A binder for this site on the DinB superfamily protein from Gimesia aquarii has to cover a largely hydrophobic stretch of helix and loop, while accommodating the basic side chains and exposed backbone around it. The starting point is a 65-residue minibinder that meets the site with two helices and a C-terminal loop. All structures and outcomes here are computed predictions of the interface, not measurements.

Target sequence: MPINTKTVQDRRDVHYNSMDQLLEDAEQMVAGPSRTLGNWSLGQILEHLAITMHKSIDGFPALAPWPIRAMIRLMMKQKFLTQPMPAGFQISKKIEAVLPKENDAAKALNELRAAIERLKQELPQALNPGLGRLTVDEWNAFHLRHAELHMSFVTLE

Starting binder: MTEEETREELLKLAKKIYEFFKKYVEKMIKKKKGNLSKKEKKEIQIAEEAAEYAYELAENGKLFF

Modelled complex:
């Protein structure tokens, strides 16, 4: 039965100031032992983060309707870039990408390492599906806040 | 608490967006009595998509992830 992620207790408080800090945390969680509190395994979480990073360069297959992006951007951008992202939202089927399926955490960690390296070499220029156009620095901030959300569901045993 | 405040703000915004586009669509259709140009039909389609998205976000917590 799917867990309602809005109500999950004992999530970690995580904050990343750099991709290096994210990777260090991911390495510690893979080395473990660790467990997840939500619906995704650690491998799925790490793969999701990597896929999102690649898509920030390559483009997302679907975006929220442009009026939604404009209004969320106008009213909420700084909160999504600087403050903890809220849990408990579901992916809309209308803009859903393929869900992460990787359960091998070590393999997914390597995928995340590759995505982070790619972000250093190539600039993320794609439209964000909810926020529209972001600068490189704003995309990097988004990736860190996004990673904080998902990694908050991973804890050491 | 900051996470909960952000969630509440997003859901309130979604409800306002829904109401705005629902009224926009209703007004446009009434004003034109169904005689919509190709451009106007596209505008209404976009507004309906926005209203539907906003409704699903506000009522069901569905987002772009």
């Amino acid at each position: 039965m799917p867990i309602n992620t809005k109500t999950v207790q004992d999530r970690r408080d995580v904050h990343y100031n750099s991709m290096d800090q994210l990777l260090e945390d991911a390495e510690q969680m893979v080395a473990g032992p660790s467990r997840t509190l939500g619906n995704w395994s650690l491998g799925q979480i790490l793969e999701h983060l990597a896929i999102t990073m690649h898509k920030s360069i390559d483009g997302f297959p679907a975006l929220a309707p442009w009026p939604i992006r404009a209004m969320i951007r106008l009213m909420m951008k700084q909160k999504f870039l600087t403050q903890p992202m809220p849990a408990g939202f579901q992916i809309s089927k209308k803009i859903e990408a393929v869900l992460p399926k990787e359960n091998d955490a070590a393999k997914a960690l390597n995928e995340l390492r590759a995505a982070i390296e790619r972000l250093k070499q190539e600039l993320p220029q794609a439209l964000n599906p909810g926020l529209g156009r972001l600068t490189v620095d704003e995309w990097n901030a988004f990736h860190l806040r996004h990673a904080e959300l998902h990694m908050s569901f991973v804890t050491l045993e | 608490m900051t996470e909960e405040e952000t969630r509440e703000e997003l859901l309130k915004l979604a409800k306002k967006i829904y109401e705005f586009f629902k009224k926009y669509v209703e007004k446009m259709i009434k004003k034109k009595k169904g005689n919509l140009s190709k451009k106007e039909k596209k505008e209404i389609q976009i507004a309906e998509e926005a209203a539907e998205y906003a409704y699903e976000l506000a009522e069901n917590g569905k987002l772009f992830f």

The first mutant combines E9R and E52Y, and the modelled interaction gets much weaker. Binder E9 normally lies against target M76 and forms a salt bridge with target K79, while binder E52 has no steady partner. Arginine would put like charges together, a plausible cause, but the mutant has no reliable pose in which to check this.

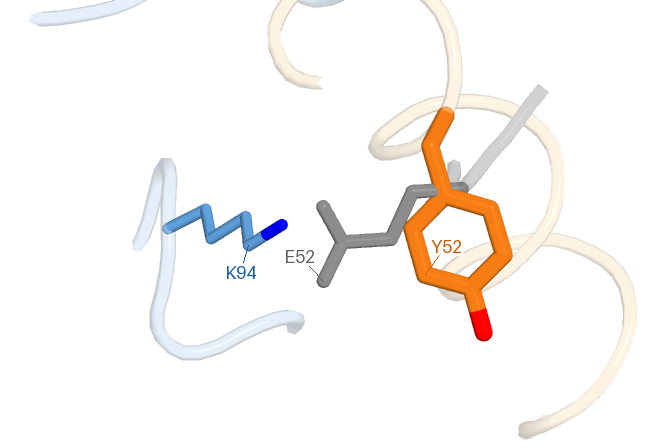
E52Y is overlaid on the earlier pose near target K94, with the old side chain gray, the new one orange and the target blue. In every panel, a dashed line is a polar contact in that particular model; the text follows the consensus of the predictions, so the two can differ.

L10F with A50S comes out ahead in the prediction. Binder F10 touches the same target residues as the leucine did, I72, M76, F80 and F89, and its larger ring may fill that hydrophobic patch better. Binder S50 keeps target I68 but lets go of P67, and binder L13 loses target I72. The credit cannot be divided, and both substitutions carry forward into the best design so far.

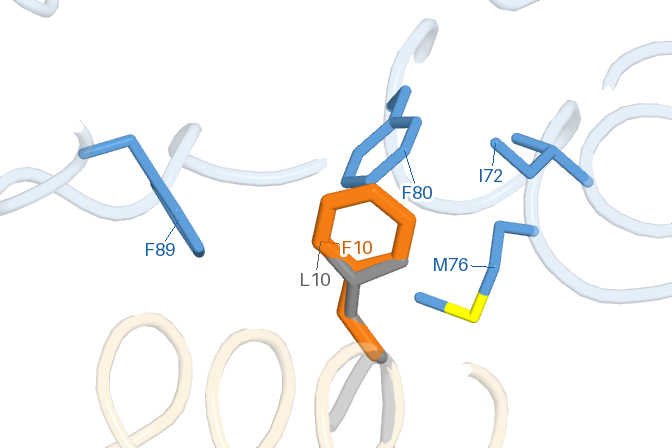
L10F is shown among target I72, M76, F80 and F89.

With E9K and F10M, the predicted interaction weakens sharply. The pose shifts, neither new side chain holds a steady contact, and binder E3, T6 and R7 each lose some packing. A positive charge facing target K79 and a flexible chain in place of the ring could both contribute.

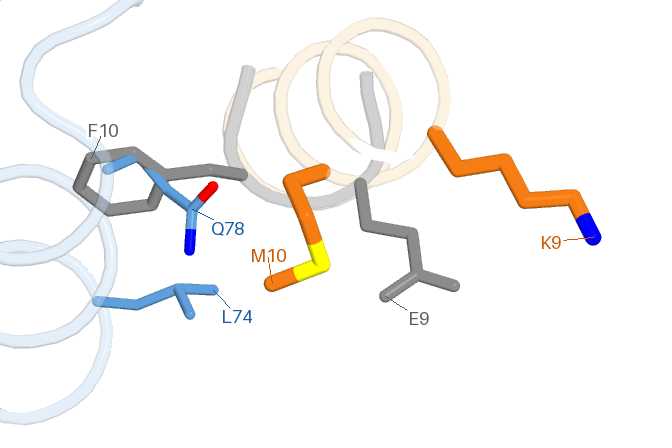
F10M and E9K appear near target L74 and Q78, with the old binder overlaid on the new pose.

E3Q plus S50P falls far behind in the prediction, with no dependable pose. Binder E3 had a salt bridge to target R11, which glutamine cannot form. Proline, meanwhile, removes a backbone hydrogen-bond donor within the binder's second helix and may distort it where it meets target I68.

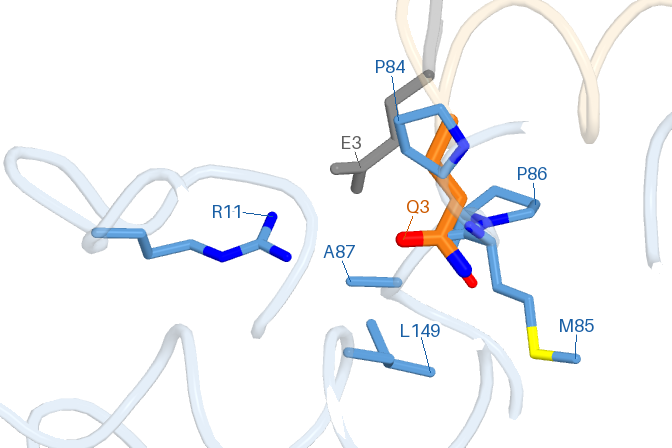
E3Q is overlaid on the earlier pose beside target R11 and P84 to A87.

Pairing I46V with S50L also makes the modelled interaction much weaker, and the placement is uncertain. Valine shortens the side chain that rested on target W66 and P67. Leucine needs much more room than the serine beside target I68, so crowding is a reasonable guess.

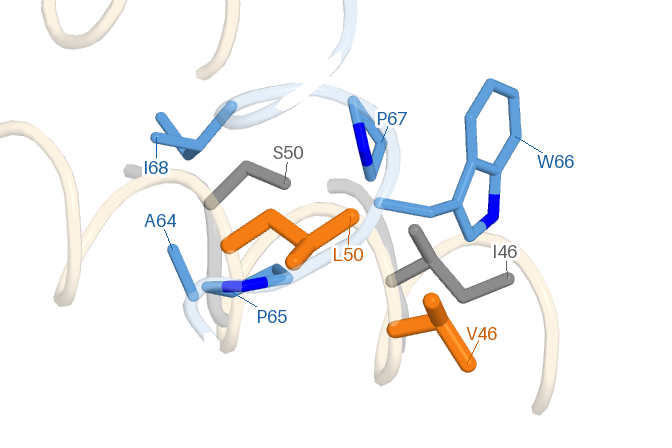
I46V and S50L are overlaid on the earlier pose along target A64 to I68.

For Y53F and F64M, the modelled interaction gets stronger. Binder F53 keeps the tyrosine's contacts with target A64, P65 and I68, nonpolar neighbours that may suit a ring without a hydroxyl. Binder F64 had touched target P129 and made a backbone hydrogen bond to S92, whereas methionine only grazes S92. Nearby, binder K62 gains target Q90 and binder F65 gains target A62 and L63, so the tail may be settling better. Both substitutions join the best design so far, on which the following mutants are built.

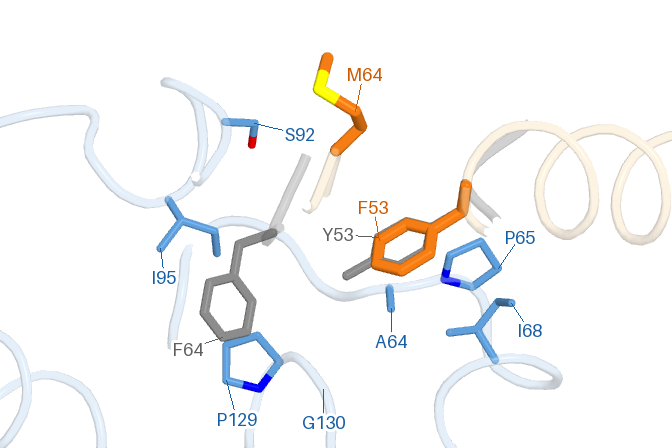
Y53F and F64M are shown with target A64, P65, I68, S92 and P129.

M1Q with E3A leaves the prediction about level, so neither is kept. Binder Q1 retains the backbone hydrogen bond to target Q83 and adds contact with K79. Binder A3 touches only target P84, giving up the R11 salt bridge, the packing on M85 and P86 and the hydrogen bond to A87's backbone. Binder R7 also ends up near the like-charged target K6. The contacts do not explain why all this costs so little.

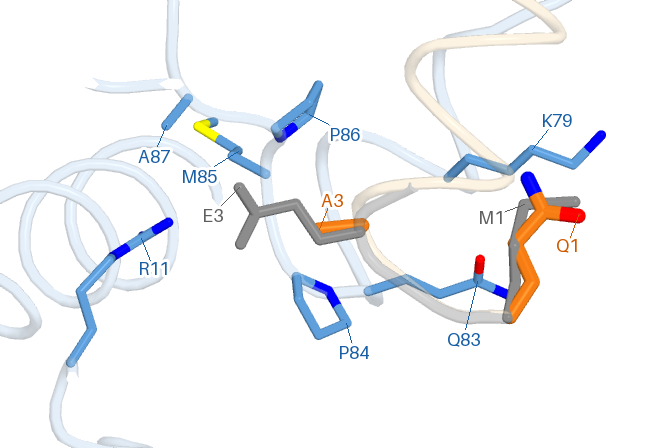
E3A and M1Q are shown near target R11, K79 and Q83 to A87.

Combining M1Q with T6I makes no real difference to the modelled interaction. Binder Q1 now hydrogen-bonds to target K79, and binder I6 adds target Q83 and P84 to the threonine's F80 and P86. Binder E3 loses target M85, and the extra contacts bring no net gain.

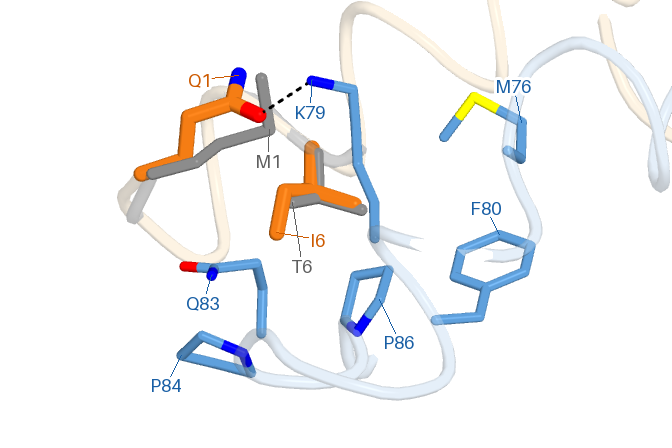
T6I and M1Q are shown with target K79, F80, Q83, P84 and P86.

G61E and M64P together come out far behind, with no trustworthy predicted pose. Binder G61 had paired its backbone with that of target Q90, while binder M64 hardly touched the target. Losing glycine's flexibility and adding a rigid proline could each prevent the tail from following the target loop.

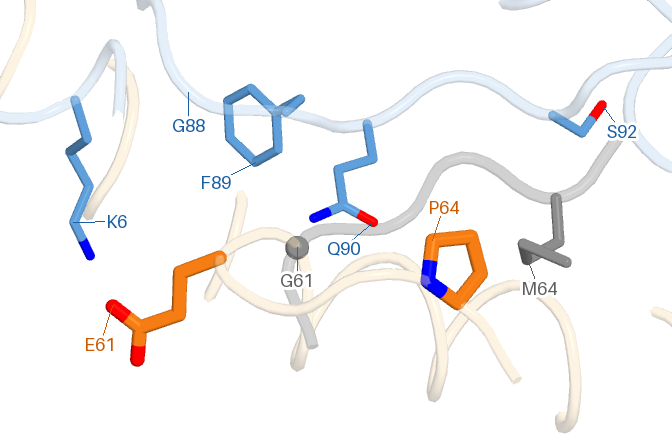
G61E and M64P are overlaid on the earlier pose near target G88 to Q90 and S92.

The prediction is essentially unchanged by E3A with E52D. Binder A3 again trades the glutamate's contacts for target P84 alone, and binder position 52 has no steady partner with either acid. The salt bridge to target R11 looks dispensable, perhaps because it is exposed to water.

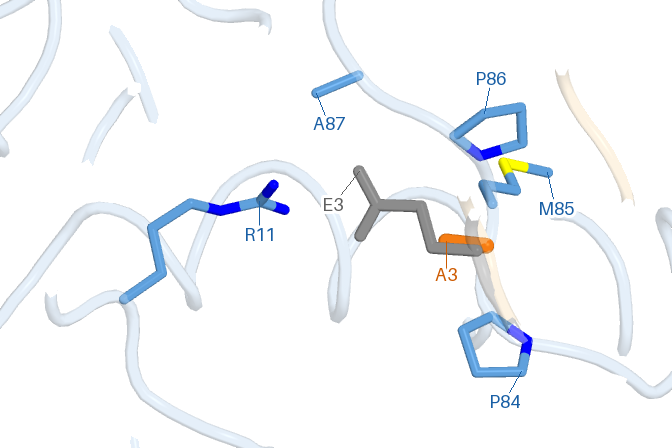
E3A is shown beside target R11 and P84 to A87.

M1Q plus L11I comes out about even in the prediction. Binder Q1 loses the backbone hydrogen bond and only brushes target Q83 and P84. Binder I11 rests on target F89 as leucine did, so either isomer seems to serve.

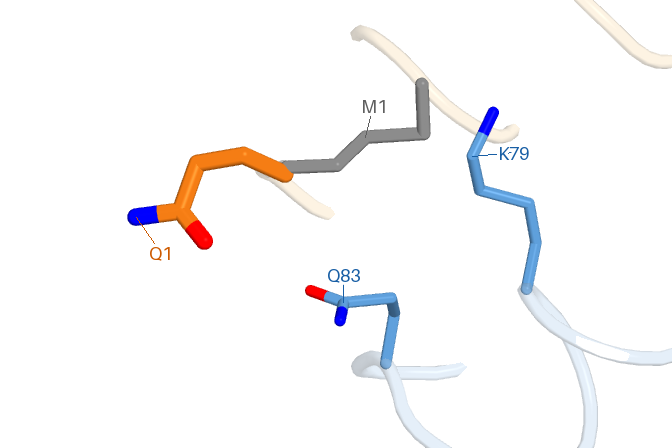
M1Q is shown near target K79 and Q83.

With T6I and L63M, the modelled interaction holds steady. Binder I6 adds target K79 and Q83, while binder E3 again loses target M85. Binder M63 adds target F89 and preserves both the leucine's contact with target I91 and its backbone hydrogen bonds to Q90 and S92.

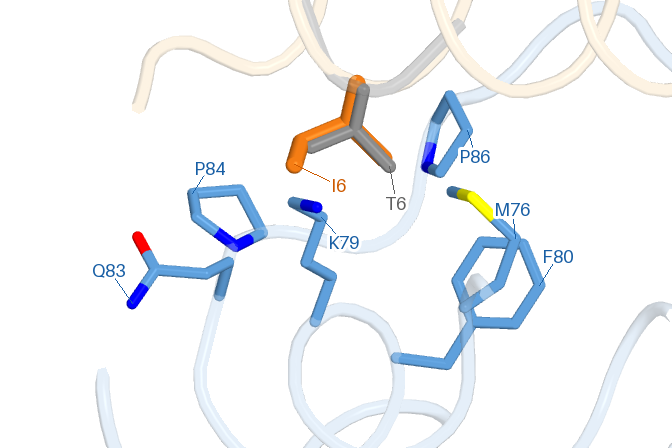
T6I is shown among target K79, F80, Q83 and P86.

F10V with the reversion F53Y makes the predicted interaction far weaker. Binder V10 still reaches target F80 and F89 but no longer I72 or M76. Binder T6 loses target F80, and binder F65 loses target I95. Since binder Y53 keeps the ring's contacts and worked in earlier designs, an underfilled patch around the valine is the likelier cause.

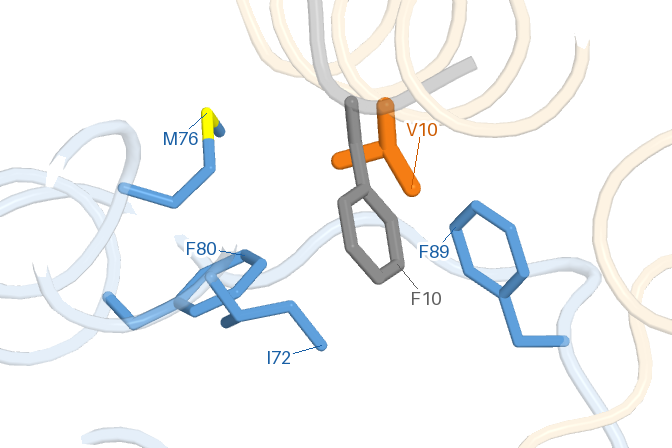
F10V is shown with target I72, M76, F80 and F89.

M1T and T6N leave the modelled strength much as it was. Binder T1 has no steady contact. Binder N6 exchanges packing on target F80 and P86 for contact with K79 and hydrogen bonds to Q83 and the P84 backbone. This edge apparently accepts polar or nonpolar partners.

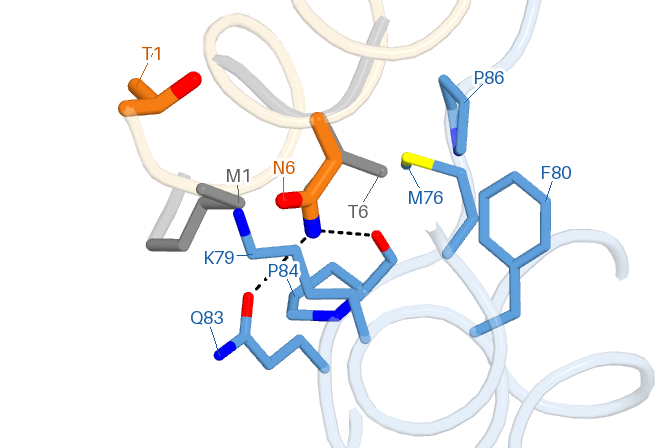
T6N and M1T are shown near target K79, F80, Q83, P84 and P86.

M1H with E3Y drops well behind in the prediction. Binder H1 loses its hold on target Q83, and binder Y3 lies against target R11 and P84 without the glutamate's polar bonds. Similar losses were tolerated before, so ring bulk may be disturbing the fit. Consistent with that, binder T6, I17 and F65 lose target F80, I68 and A62, respectively.

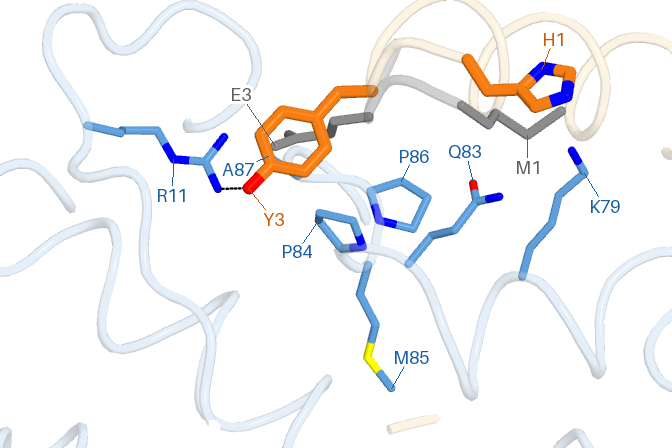
E3Y and M1H are shown near target R11, K79 and Q83 to A87.

After K62N and L63Q, the modelled interaction is much weaker. Both new residues pair their backbones with target G88, replacing binder L63's bonds to target Q90 and S92. Binder G61 loses its bond to target Q90, and binder L57 leaves target F89. The tail seems to slip out of register, possibly because glutamine is a poor replacement for leucine against target I91.

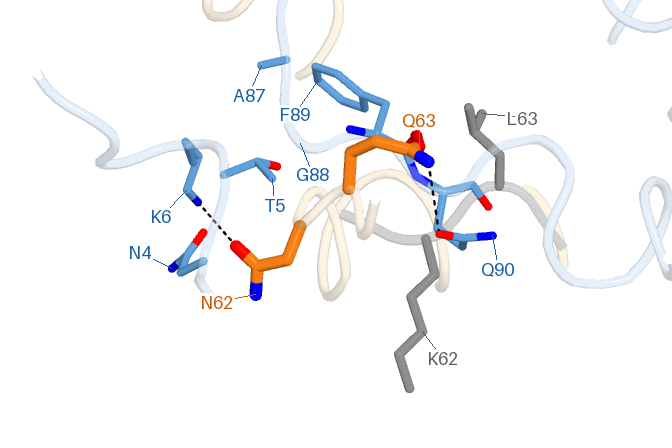
L63Q and K62N appear near target T5 and G88 to Q90, with the old binder overlaid on the new pose.

E3A with I46T neither gains nor loses appreciably in the prediction. Binder A3 again touches only target P84, and binder T46 maintains the isoleucine's contacts with target W66 and P67. Since a valine-sized residue works here, S50L becomes the stronger suspect in the I46V mutant.

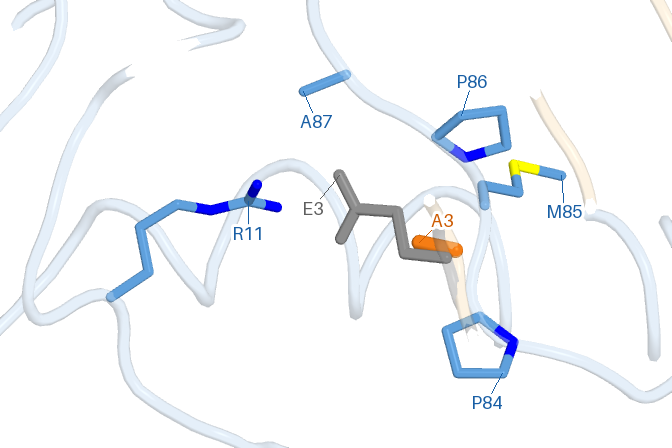
E3A is shown with target R11 and P84 to A87.

F53D and F65R weaken the predicted interaction greatly and leave no convincing pose. Binder F53 had covered target A64, P65 and I68, and binder F65 had nestled among target A62, L63, A64, I91, I95 and P129. Burying a charge on either nonpolar surface would probably be costly.

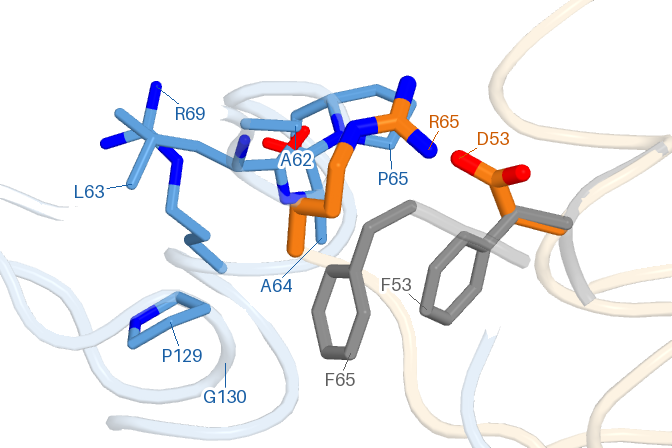
F65R and F53D are overlaid on the earlier pose near target A62 to P65, R69 and P129.

The best design overall carries L10F, A50S, Y53F and F64M. It comes out far ahead of the start in the prediction, and its modelled interface is confident.

Final binder: MTEEETREEFLKLAKKIYEFFKKYVEKMIKKKKGNLSKKEKKEIQIAEESAEFAYELAENGKLMF

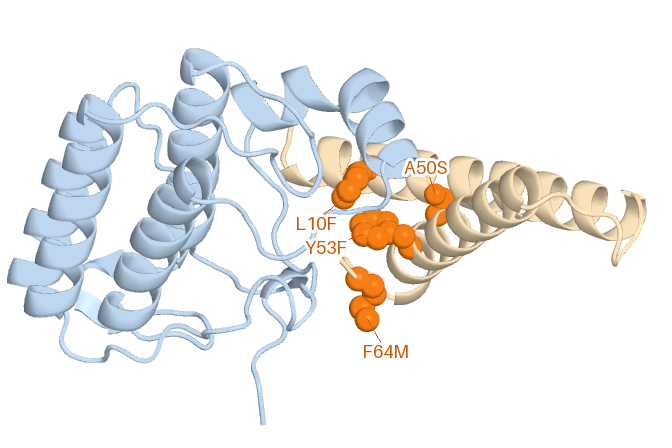
The final complex has the target in pale blue, the binder in pale orange and the changed side chains as orange spheres.

For this target, the predictions favor large hydrophobic side chains at binder positions 10, 53 and 65. Phenylalanine suits all three, facing the target's I72/M76/F80/F89 patch, A64/P65/I68 ridge and I91/I95/P129 region, respectively. They also favor an acid at binder position 9 opposite target K79, a small residue at 50, and a tail whose backbone pairs with target Q90 and S92, with glycine at 61 and leucine or methionine at 63.

Binder positions 1, 3, 6, 11 and 46 tolerate some variation without a predicted gain. The changes to avoid are a positive charge at 9, a small side chain at 10, bulk at 50, rings at 1 and 3 together, charges at 53 and 65, and proline in the second helix or tail. Because the substitutions came in pairs, each single-position preference remains an inference.